Interviewer: What chemical problem does this site pose?

Designer: The target is a putative nucleic acid-binding protein from Actinomycetes, possibly just one domain of it. The site mixes hydrophobic side chains with acidic ones and exposed loop backbone, so a binder has to cover a greasy surface while accommodating the polar groups around it. All structures and binding outcomes here are computed from models of the complex, not measured.

Interviewer: The target sequence is: MGLMLDTSAVIGWVELQDAGLVRWLLEAADDGVPAIHAVTLGELERGVLEAPDEATKARRGATLRFSREELTVVPLSASAEQAHLFGVVSSAVSRKVSHNDCWITAAALEADDALVTMDHRLAEQLRSAVDGEGHLADWLAARERTLEIKYCSR

The starting minibinder is: MTQEEKIRYVKFLLRVYKFLKDNREKLEDPEEVDKSMEKLKKIMKNIAENSEEIQKLIKKNLK

Predicted complex (target, then binder):
Amino acid sequence: MGLMLDTSAVIGWVELQDAGLVRWLLEAADDGVPAIHAVTLGELERGVLEAPDEATKARRGATLRFSREELTVVPLSASAEQAHLFGVVSSAVSRKVSHNDCWITAAALEADDALVTMDHRLAEQLRSAVDGEGHLADWLAARERTLEIKYCSR
Amino acid sequence: MTQEEKIRYVKFLLRVYKFLKDNREKLEDPEEVDKSMEKLKKIMKNIAENSEEIQKLIKKNLK
Repeated sequence: MGLMLDTSAVIGWVELQDAGLVRWLLEAADDGVPAIHAVTLGELERGVLEAPDEATKARRGATLRFSREELTVVPLSASAEQAHLFGVVSSAVSRKVSHNDCWITAAALEADDALVTMDHRLAEQLRSAVDGEGHLADWLAARERTLEIKYCSR
Repeated sequence: MTQEEKIRYVKFLLRVYKFLKDNREKLEDPEEVDKSMEKLKKIMKNIAENSEEIQKLIKKNLK
């Protein structure tokens, strides 16, 4: 099973070198290069532009360059499938979960990837949606699938 | 897998390998770290089987 990293996981691995995240990467080492969604590149670009000093700008720039050049980048797709899955995911979680996180999750579902995150709220909201009743649970059940959420706290 | 895809995959594996190598003594189980590092080397060797470029990339980064 491949991995889809959200923005928090990319930062946690590349900038913070979080040992818990490396465990997930190692477990999936046979499954190829982890993926990110294009919206994560957008968030990293914004972080570079908003950096308060040159050291932070350089660090964020290196993370952006690594992510763009060395990870698998999934586009924001015009396909009916990714758009439908965005609707399914965003309807199943709190409005406090960002739209970008819903696009990343939609891409993970489309690819049948595990979602790797350091965002506690996202992980809890998605796990509740997967285990509960609603459009996401129904979509998964109809396909005899689940969404694996690989959460790593600091 | 294309040559570009192989290079990208090997670069990812080398990054994980370097993290394990640099942090071996800080991690809970150094013997499991050593096993994991050997596993990563085997995966990279298989990817590089017919590519002198990728073999050189691996050799440069495993020192």

What happens with Y9→W/F12→M/F19→Y, all in the binder's first helix?

Designer: That design ranks far lower, and the start remains the baseline. Originally, Y9 hydrogen-bonds to the backbone of target A29 and G32, F12 lies against target W13, L25, V33 and P34, and F19 covers target Q17, A19 and V22. The variant has no reliable modelled pose. Three interface aromatics change together, so none can be blamed alone.

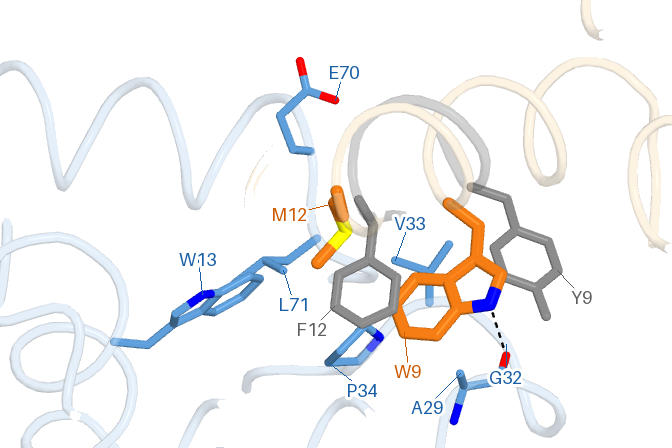
Y9→W and F12→M near target W13, A29, G32, V33 and P34, with old side chains gray, new ones orange and target residues blue. In every panel, a dashed line is a polar contact in that particular model; a bond that most other predictions lack is treated as absent in the text.

Interviewer: What about K39→R, in the second helix?

Designer: It brings a predicted gain and becomes the baseline. The lysine has no lasting contact with the target, whereas arginine forms a salt bridge with target D30 and a hydrogen bond to the backbone of target L26. The charge is the same, so the advantage probably lies in the longer reach and broad guanidinium group, which can serve both partners.

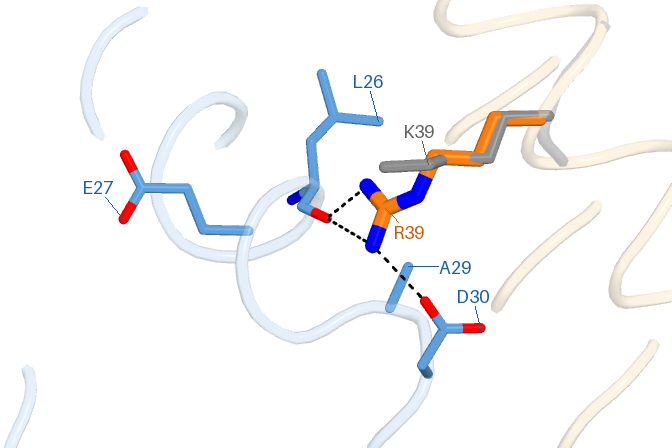
K39→R beside target L26, E27, A29 and D30.

Interviewer: Back in the first helix, how does L20→M fare?

Designer: The modelled interface deteriorates, so leucine stays. L20 rests on target L26, and methionine reaches both that residue and target V22. The wider contact does not explain the loss, though ordering a more flexible side chain may cost more than it returns.

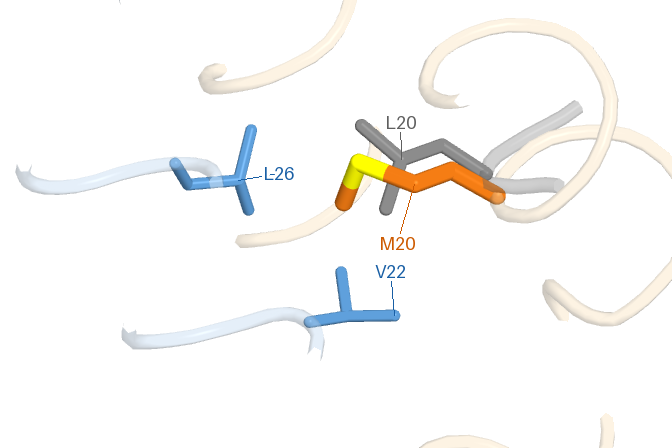
L20→M with target V22 and L26.

Interviewer: And Y9→K?

Designer: It ranks lower and is not kept. Lysine preserves the hydrogen bond to the target's A29 backbone and trades G32 for D31 as a partner, but gives up the ring's packing on G32 and V33. Elsewhere, binder K11 gains a salt bridge with target E70, while binder F12 loses target L25. In this setting, the new polar contacts apparently do not repay the lost packing.

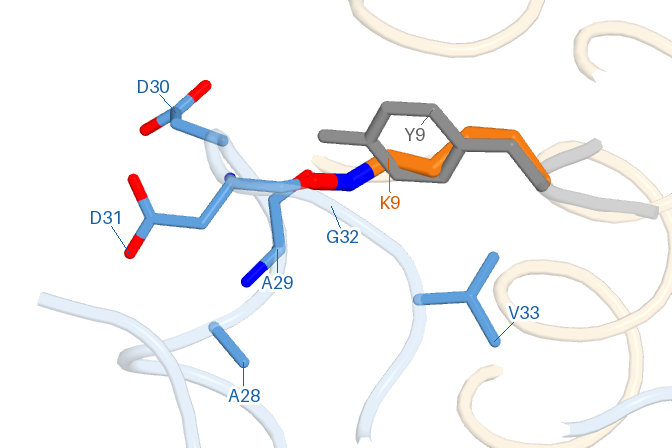
Y9→K beside the target stretch from A28 to V33.

Interviewer: What does R39→D do?

Designer: It causes a large predicted loss, and arginine stays. The links to target D30 and the L26 backbone give way to a model with no dependable pose. Aspartate cannot donate that hydrogen bond and would face D30 with a like charge, so repulsion is a plausible cause.

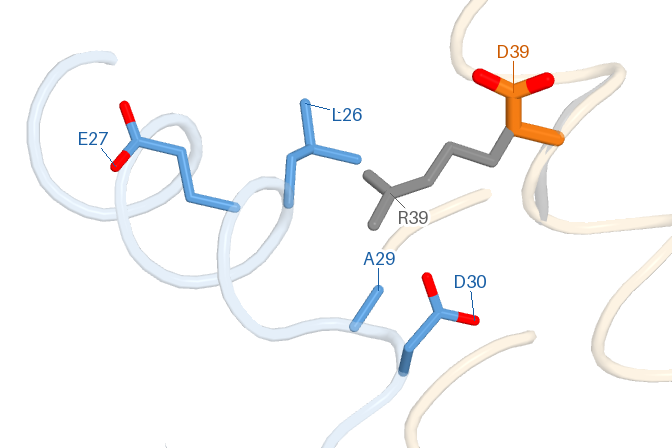
R39→D laid onto the earlier design's pose, near target L26, E27, A29 and D30.

Interviewer: Suppose the changes are Y9→K/K11→N/F19→L.

Designer: The modelled interface improves, and all three enter the baseline. K9 again bonds to the backbone of target A29 and D31, but now also lies against V33. Where K11 only grazes target E70, N11 packs against it and forms a hydrogen bond. L19 covers target Q17, A19 and V22, as phenylalanine does, and binder V16 and L20 pick up target L25 and V22, respectively. Since Y9→K alone ranks lower, its companions seem to matter, but their contributions cannot be separated.

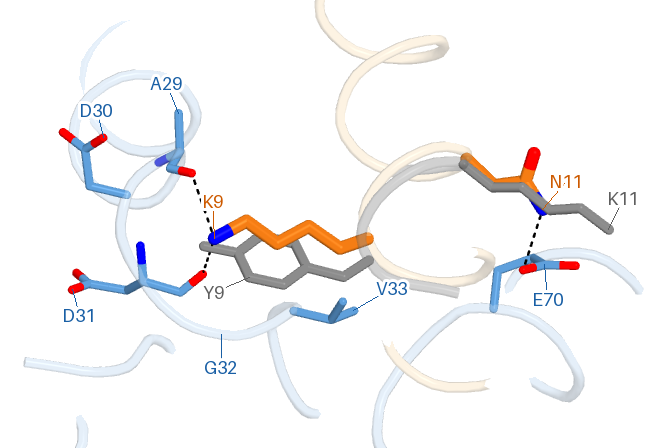
Y9→K and K11→N with target A29, D31, G32, V33 and E70.

Interviewer: How about Q3→F/Y17→W/I43→M, spanning both helices?

Designer: That is a predicted loss, leaving the baseline as it is. Binder positions 3 and 17 have no persistent target contact before or after. M43 adds target D30 to the A29 contact that isoleucine makes, while binder R15 loses target V14. The new aromatics add nothing visible to the interface, and the contacts do not single out a cause.

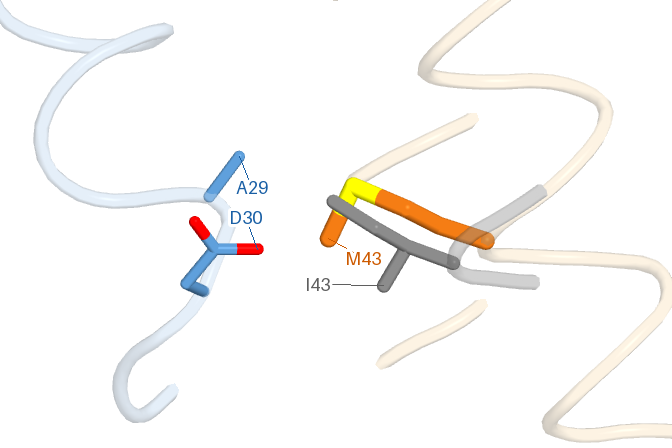
I43→M beside target A29 and D30.

Interviewer: What comes of R8→Q, early in the first helix?

Designer: It ranks much lower, so R8 remains. Arginine hydrogen-bonds to the backbone of target E69, while glutamine lacks that bond and settles against target V33. Losing the polar anchor may be what hurts in this design.

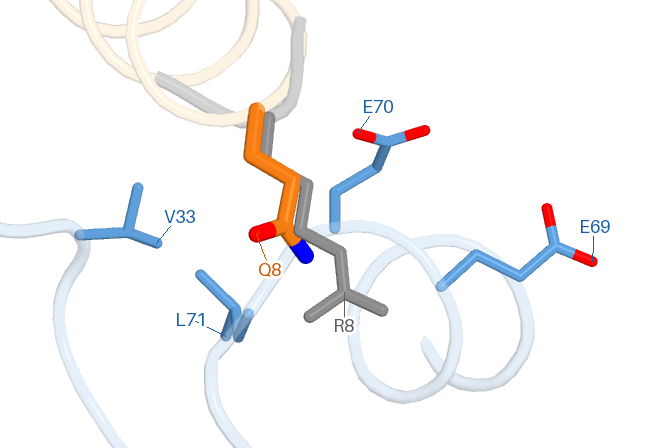
R8→Q among target V33, E69, E70 and L71.

Interviewer: And L27→F, in the loop between the binder's helices?

Designer: The modelled interface deteriorates sharply, and the change is dropped. Leucine just brushes target A19; phenylalanine presses on A19 and V22, while binder R15 loses target V14. Those contacts hardly account for so large a loss. The ring might disturb the loop or the way the helices sit.

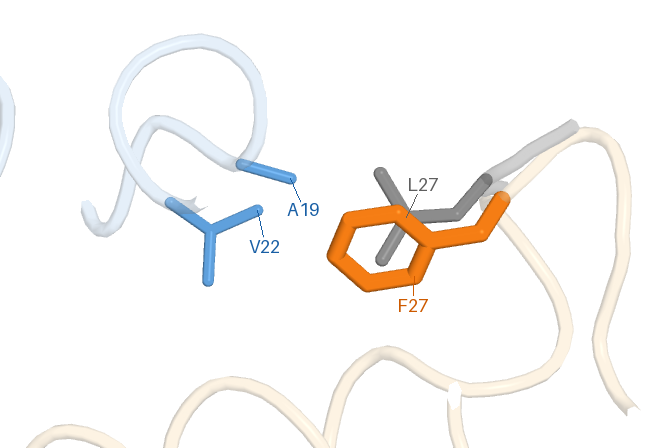
L27→F near target A19 and V22.

Interviewer: Where does S36→D, in the second helix, rank?

Designer: About level with the baseline, which keeps serine. Both residues touch target L26, and aspartate adds a salt bridge with target R23. The cost of stripping water from the charges may cancel the benefit of pairing them.

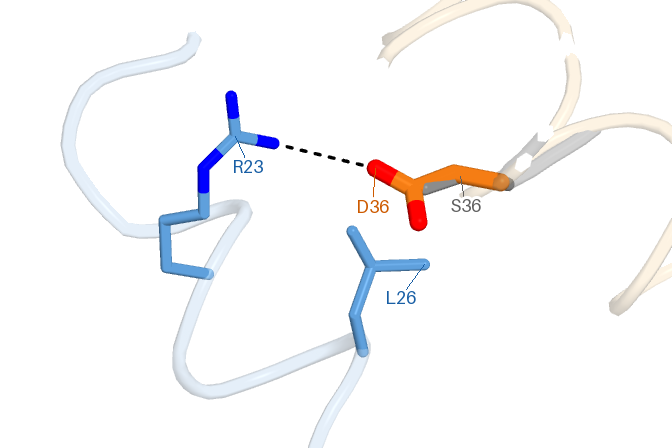
S36→D with target R23 and L26.

Interviewer: What about R15→A, midway along the first helix?

Designer: It ranks higher and becomes the baseline. Arginine lies against target W13, V14 and F66, and by this stage lacks the salt bridge to target E70 that it has in the starting design. Alanine touches only F66, but binder L19 now reaches target W13. Removing a bulky, charged group from this hydrophobic patch probably lets the helix seat better, and alanine also suits a helix well.

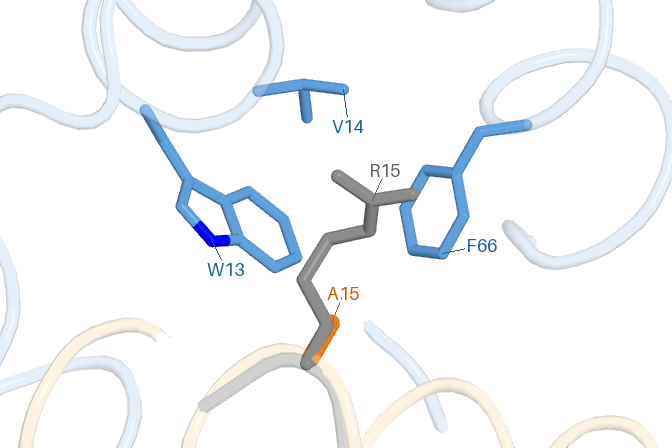
R15→A beside target W13, V14 and F66.

Interviewer: One turn earlier, what does F12→E do?

Designer: The predicted loss is large, so phenylalanine stays. In the baseline its ring nestles among target W13, A28, V33 and P34; with glutamate, no convincing pose emerges. This change stands alone, and it suggests that the hydrophobic patch copes badly with a carboxylate in place of the ring.

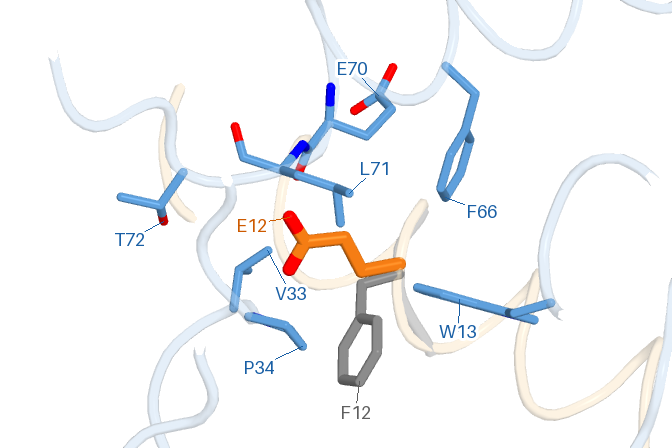
F12→E laid onto the earlier design's pose, near target W13, V33, P34 and F66.

Interviewer: How does R8→K compare?

Designer: The ranking is essentially unchanged, and R8 is retained. Lysine gives up the hydrogen bond to the target's E69 backbone and lies along V33 and E70. That bond is therefore dispensable in this model, perhaps because packing and a positive charge near the acids compensate.

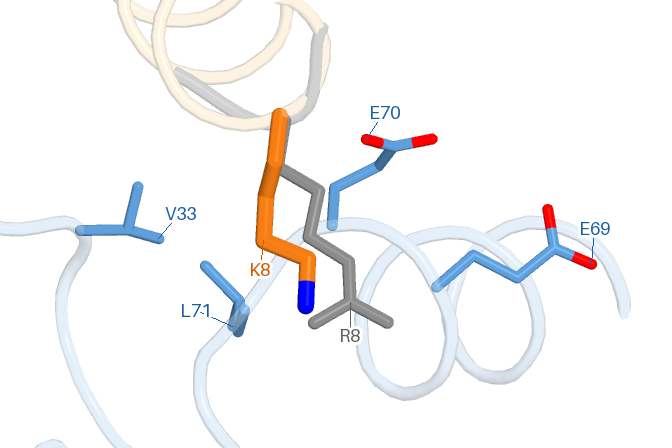
R8→K with target V33, E69, E70 and L71.

Interviewer: And R8→Q on the present baseline?

Designer: There is no clear predicted gain or loss, so arginine stays. This time glutamine keeps the bond to the target's E69 backbone, adds one to the L71 backbone and packs on E70. The only sequence difference from the earlier R8→Q design is alanine at binder position 15, which may let the helix sit where a shorter donor can reach. The same change can thus be costly in one background and neutral in another.

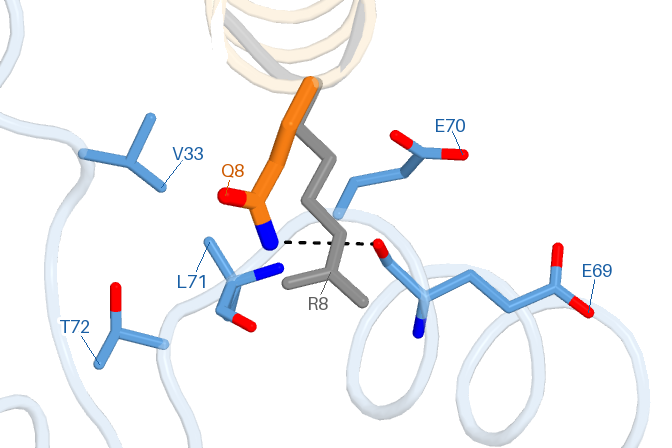
R8→Q near target V33, E69, E70, L71 and T72.

Interviewer: What happens with A15→F?

Designer: It ranks far lower, and alanine is kept. The ring touches target W13 and V14 as well as F66, much as arginine does. Meanwhile binder V16 loses target L26, L19 loses target W13, and N23 loses its hydrogen bond to the target's Q17 backbone. With alanine ahead of both a charged and a hydrophobic large residue, bulk looks like the problem: it may prop the helix away from its other partners.

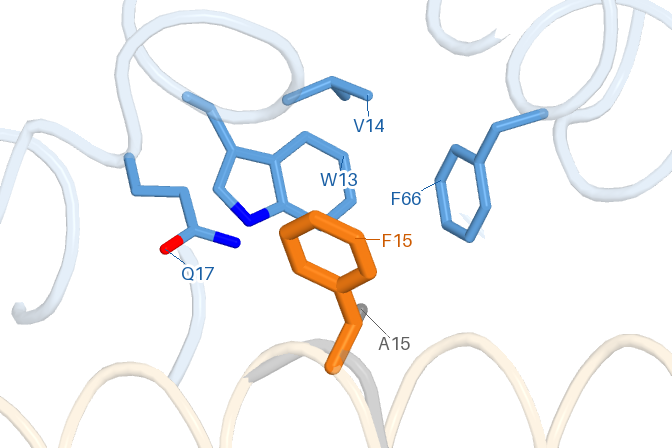
A15→F among target W13, V14, Q17 and F66.

Interviewer: Take K9→F/L27→I/R39→K together.

Designer: The modelled interface deteriorates, and none is carried forward. F9 packs on target A29, G32 and V33, but cannot make lysine's hydrogen bonds to the backbone. I27 rests on target A19, which leucine only skims. K39 keeps the salt bridge with target D30 without the bond to the L26 backbone, and binder L20 also loses L26. The missing hydrogen bonds are a reasonable suspect, though no change is isolated.

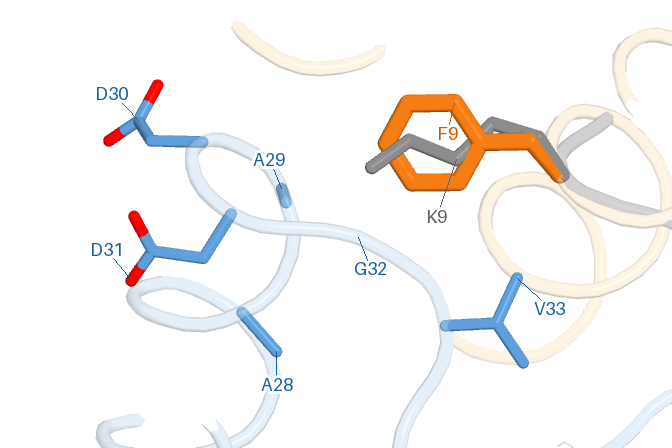
K9→F beside the target stretch from A28 to V33.

Interviewer: What about N23→K, toward the end of the first helix?

Designer: It ranks about the same, and asparagine remains. N23 hydrogen-bonds to the backbone of target Q17 and touches A19. Lysine packs on both without that bond, while binder L19 loses target W13 and V22. The new packing may offset these losses, but the contacts leave that unsettled.

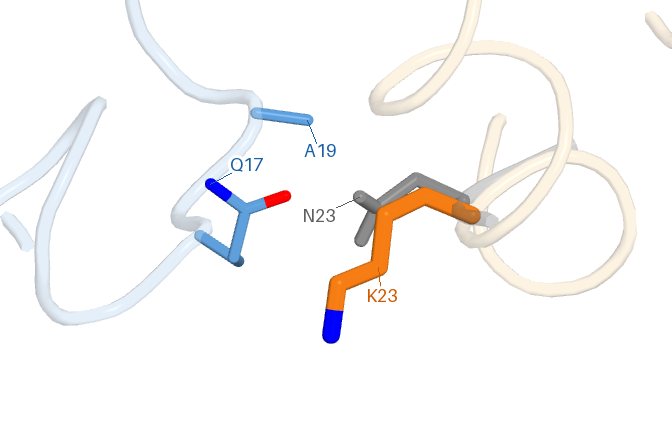
N23→K with target Q17 and A19.

Interviewer: And in combination, I7→K/R8→Q/N23→K?

Designer: That gives a large predicted loss, so the baseline holds. The binder shifts on the target. K7 lacks even isoleucine's glancing contact with target E70, Q8 leaves the E69 backbone for V33, and K23 bonds to the backbone of target V14 instead of Q17. Binder K9 loses its bond to target D31, and N11 loses E70. R8→Q and N23→K are each neutral alone on this baseline, so the cause could be I7→K or the combined loosening of several anchors.

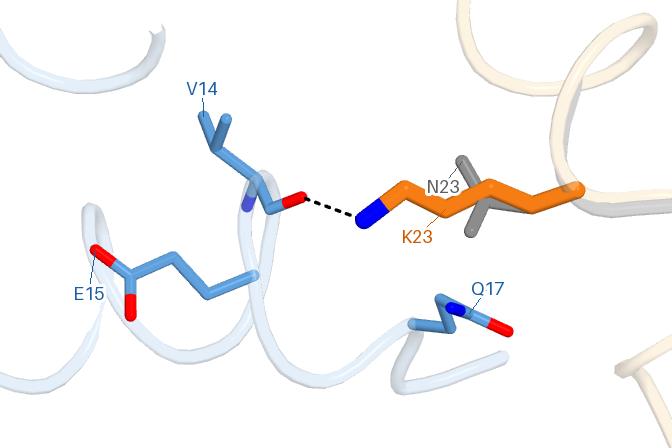
N23→K near target V14, E15 and Q17, with the old binder laid onto the new pose.

Interviewer: What does L19→K do?

Designer: The modelled interface deteriorates greatly, and leucine stays. L19 fits among target W13, Q17, A19 and V22. Lysine instead bonds to the backbone of target V14 and lies against V14 and L16. The pose moves, and binder R8, K9 and N11 lose their hydrogen bonds to target E69, D31 and E70, respectively. A charge seems poorly tolerated in leucine's spot, with consequences well along the helix.

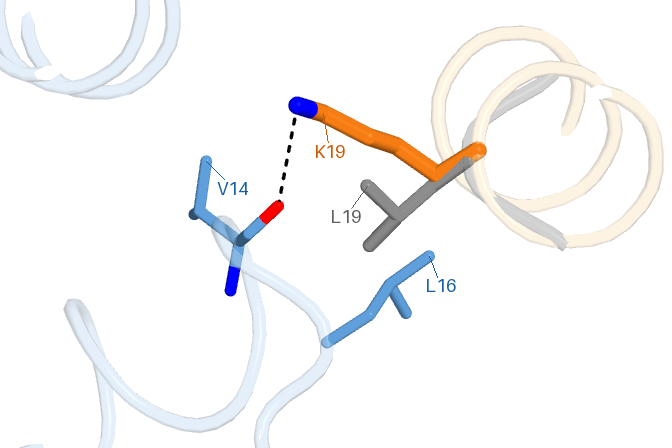
L19→K near target V14 and L16, with the old binder laid onto the new pose.

Interviewer: Which design comes out best overall?

Designer: The one carrying Y9→K/K11→N/R15→A/F19→L/K39→R. It ranks far higher than the start, and its interface is predicted with confidence.

Its sequence is: MTQEEKIRKVNFLLAVYKLLKDNREKLEDPEEVDKSMERLKKIMKNIAENSEEIQKLIKKNLK

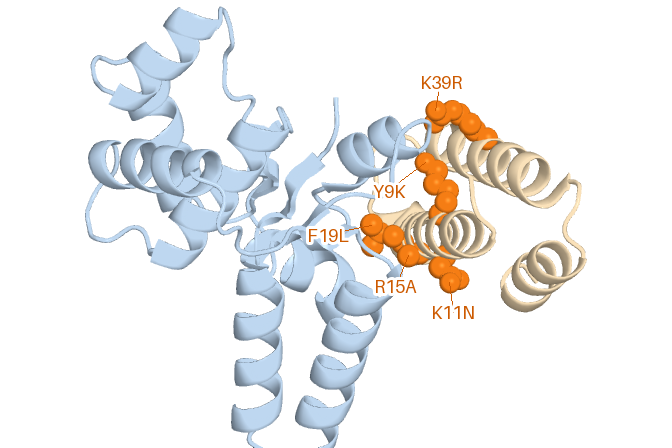
The whole final complex, with the target pale blue, the binder pale orange and the side chains that differ from the start as orange spheres.

Interviewer: What does this target want from a binder?

Designer: The predictions favor a hydrophobic face on the first helix. Binder F12 sits against target W13, A28, V33 and P34, and L19 against target W13, Q17, A19 and V22, with a small residue at position 15 between them. Binder V16, L20 and L40 cover target L26, while L13 and I43 meet target A29.

Around that core, they favor hydrogen-bond donors. Binder R39 links target D30 and the L26 backbone. K9, favored only alongside N11 and L19, reaches the backbone of target A29 and D31, and N11 engages target E70. Binder R8 and N23 bond to the target backbone at E69 and Q17, and each tolerates the replacements tried singly in the final design.

The predictions argue against glutamate at binder position 12, lysine at 19, aspartate at 39, bulk at 15, methionine at 20 and phenylalanine at 27. An added contact is no guarantee of a predicted gain, so judge each change by how the whole binder sits afterward.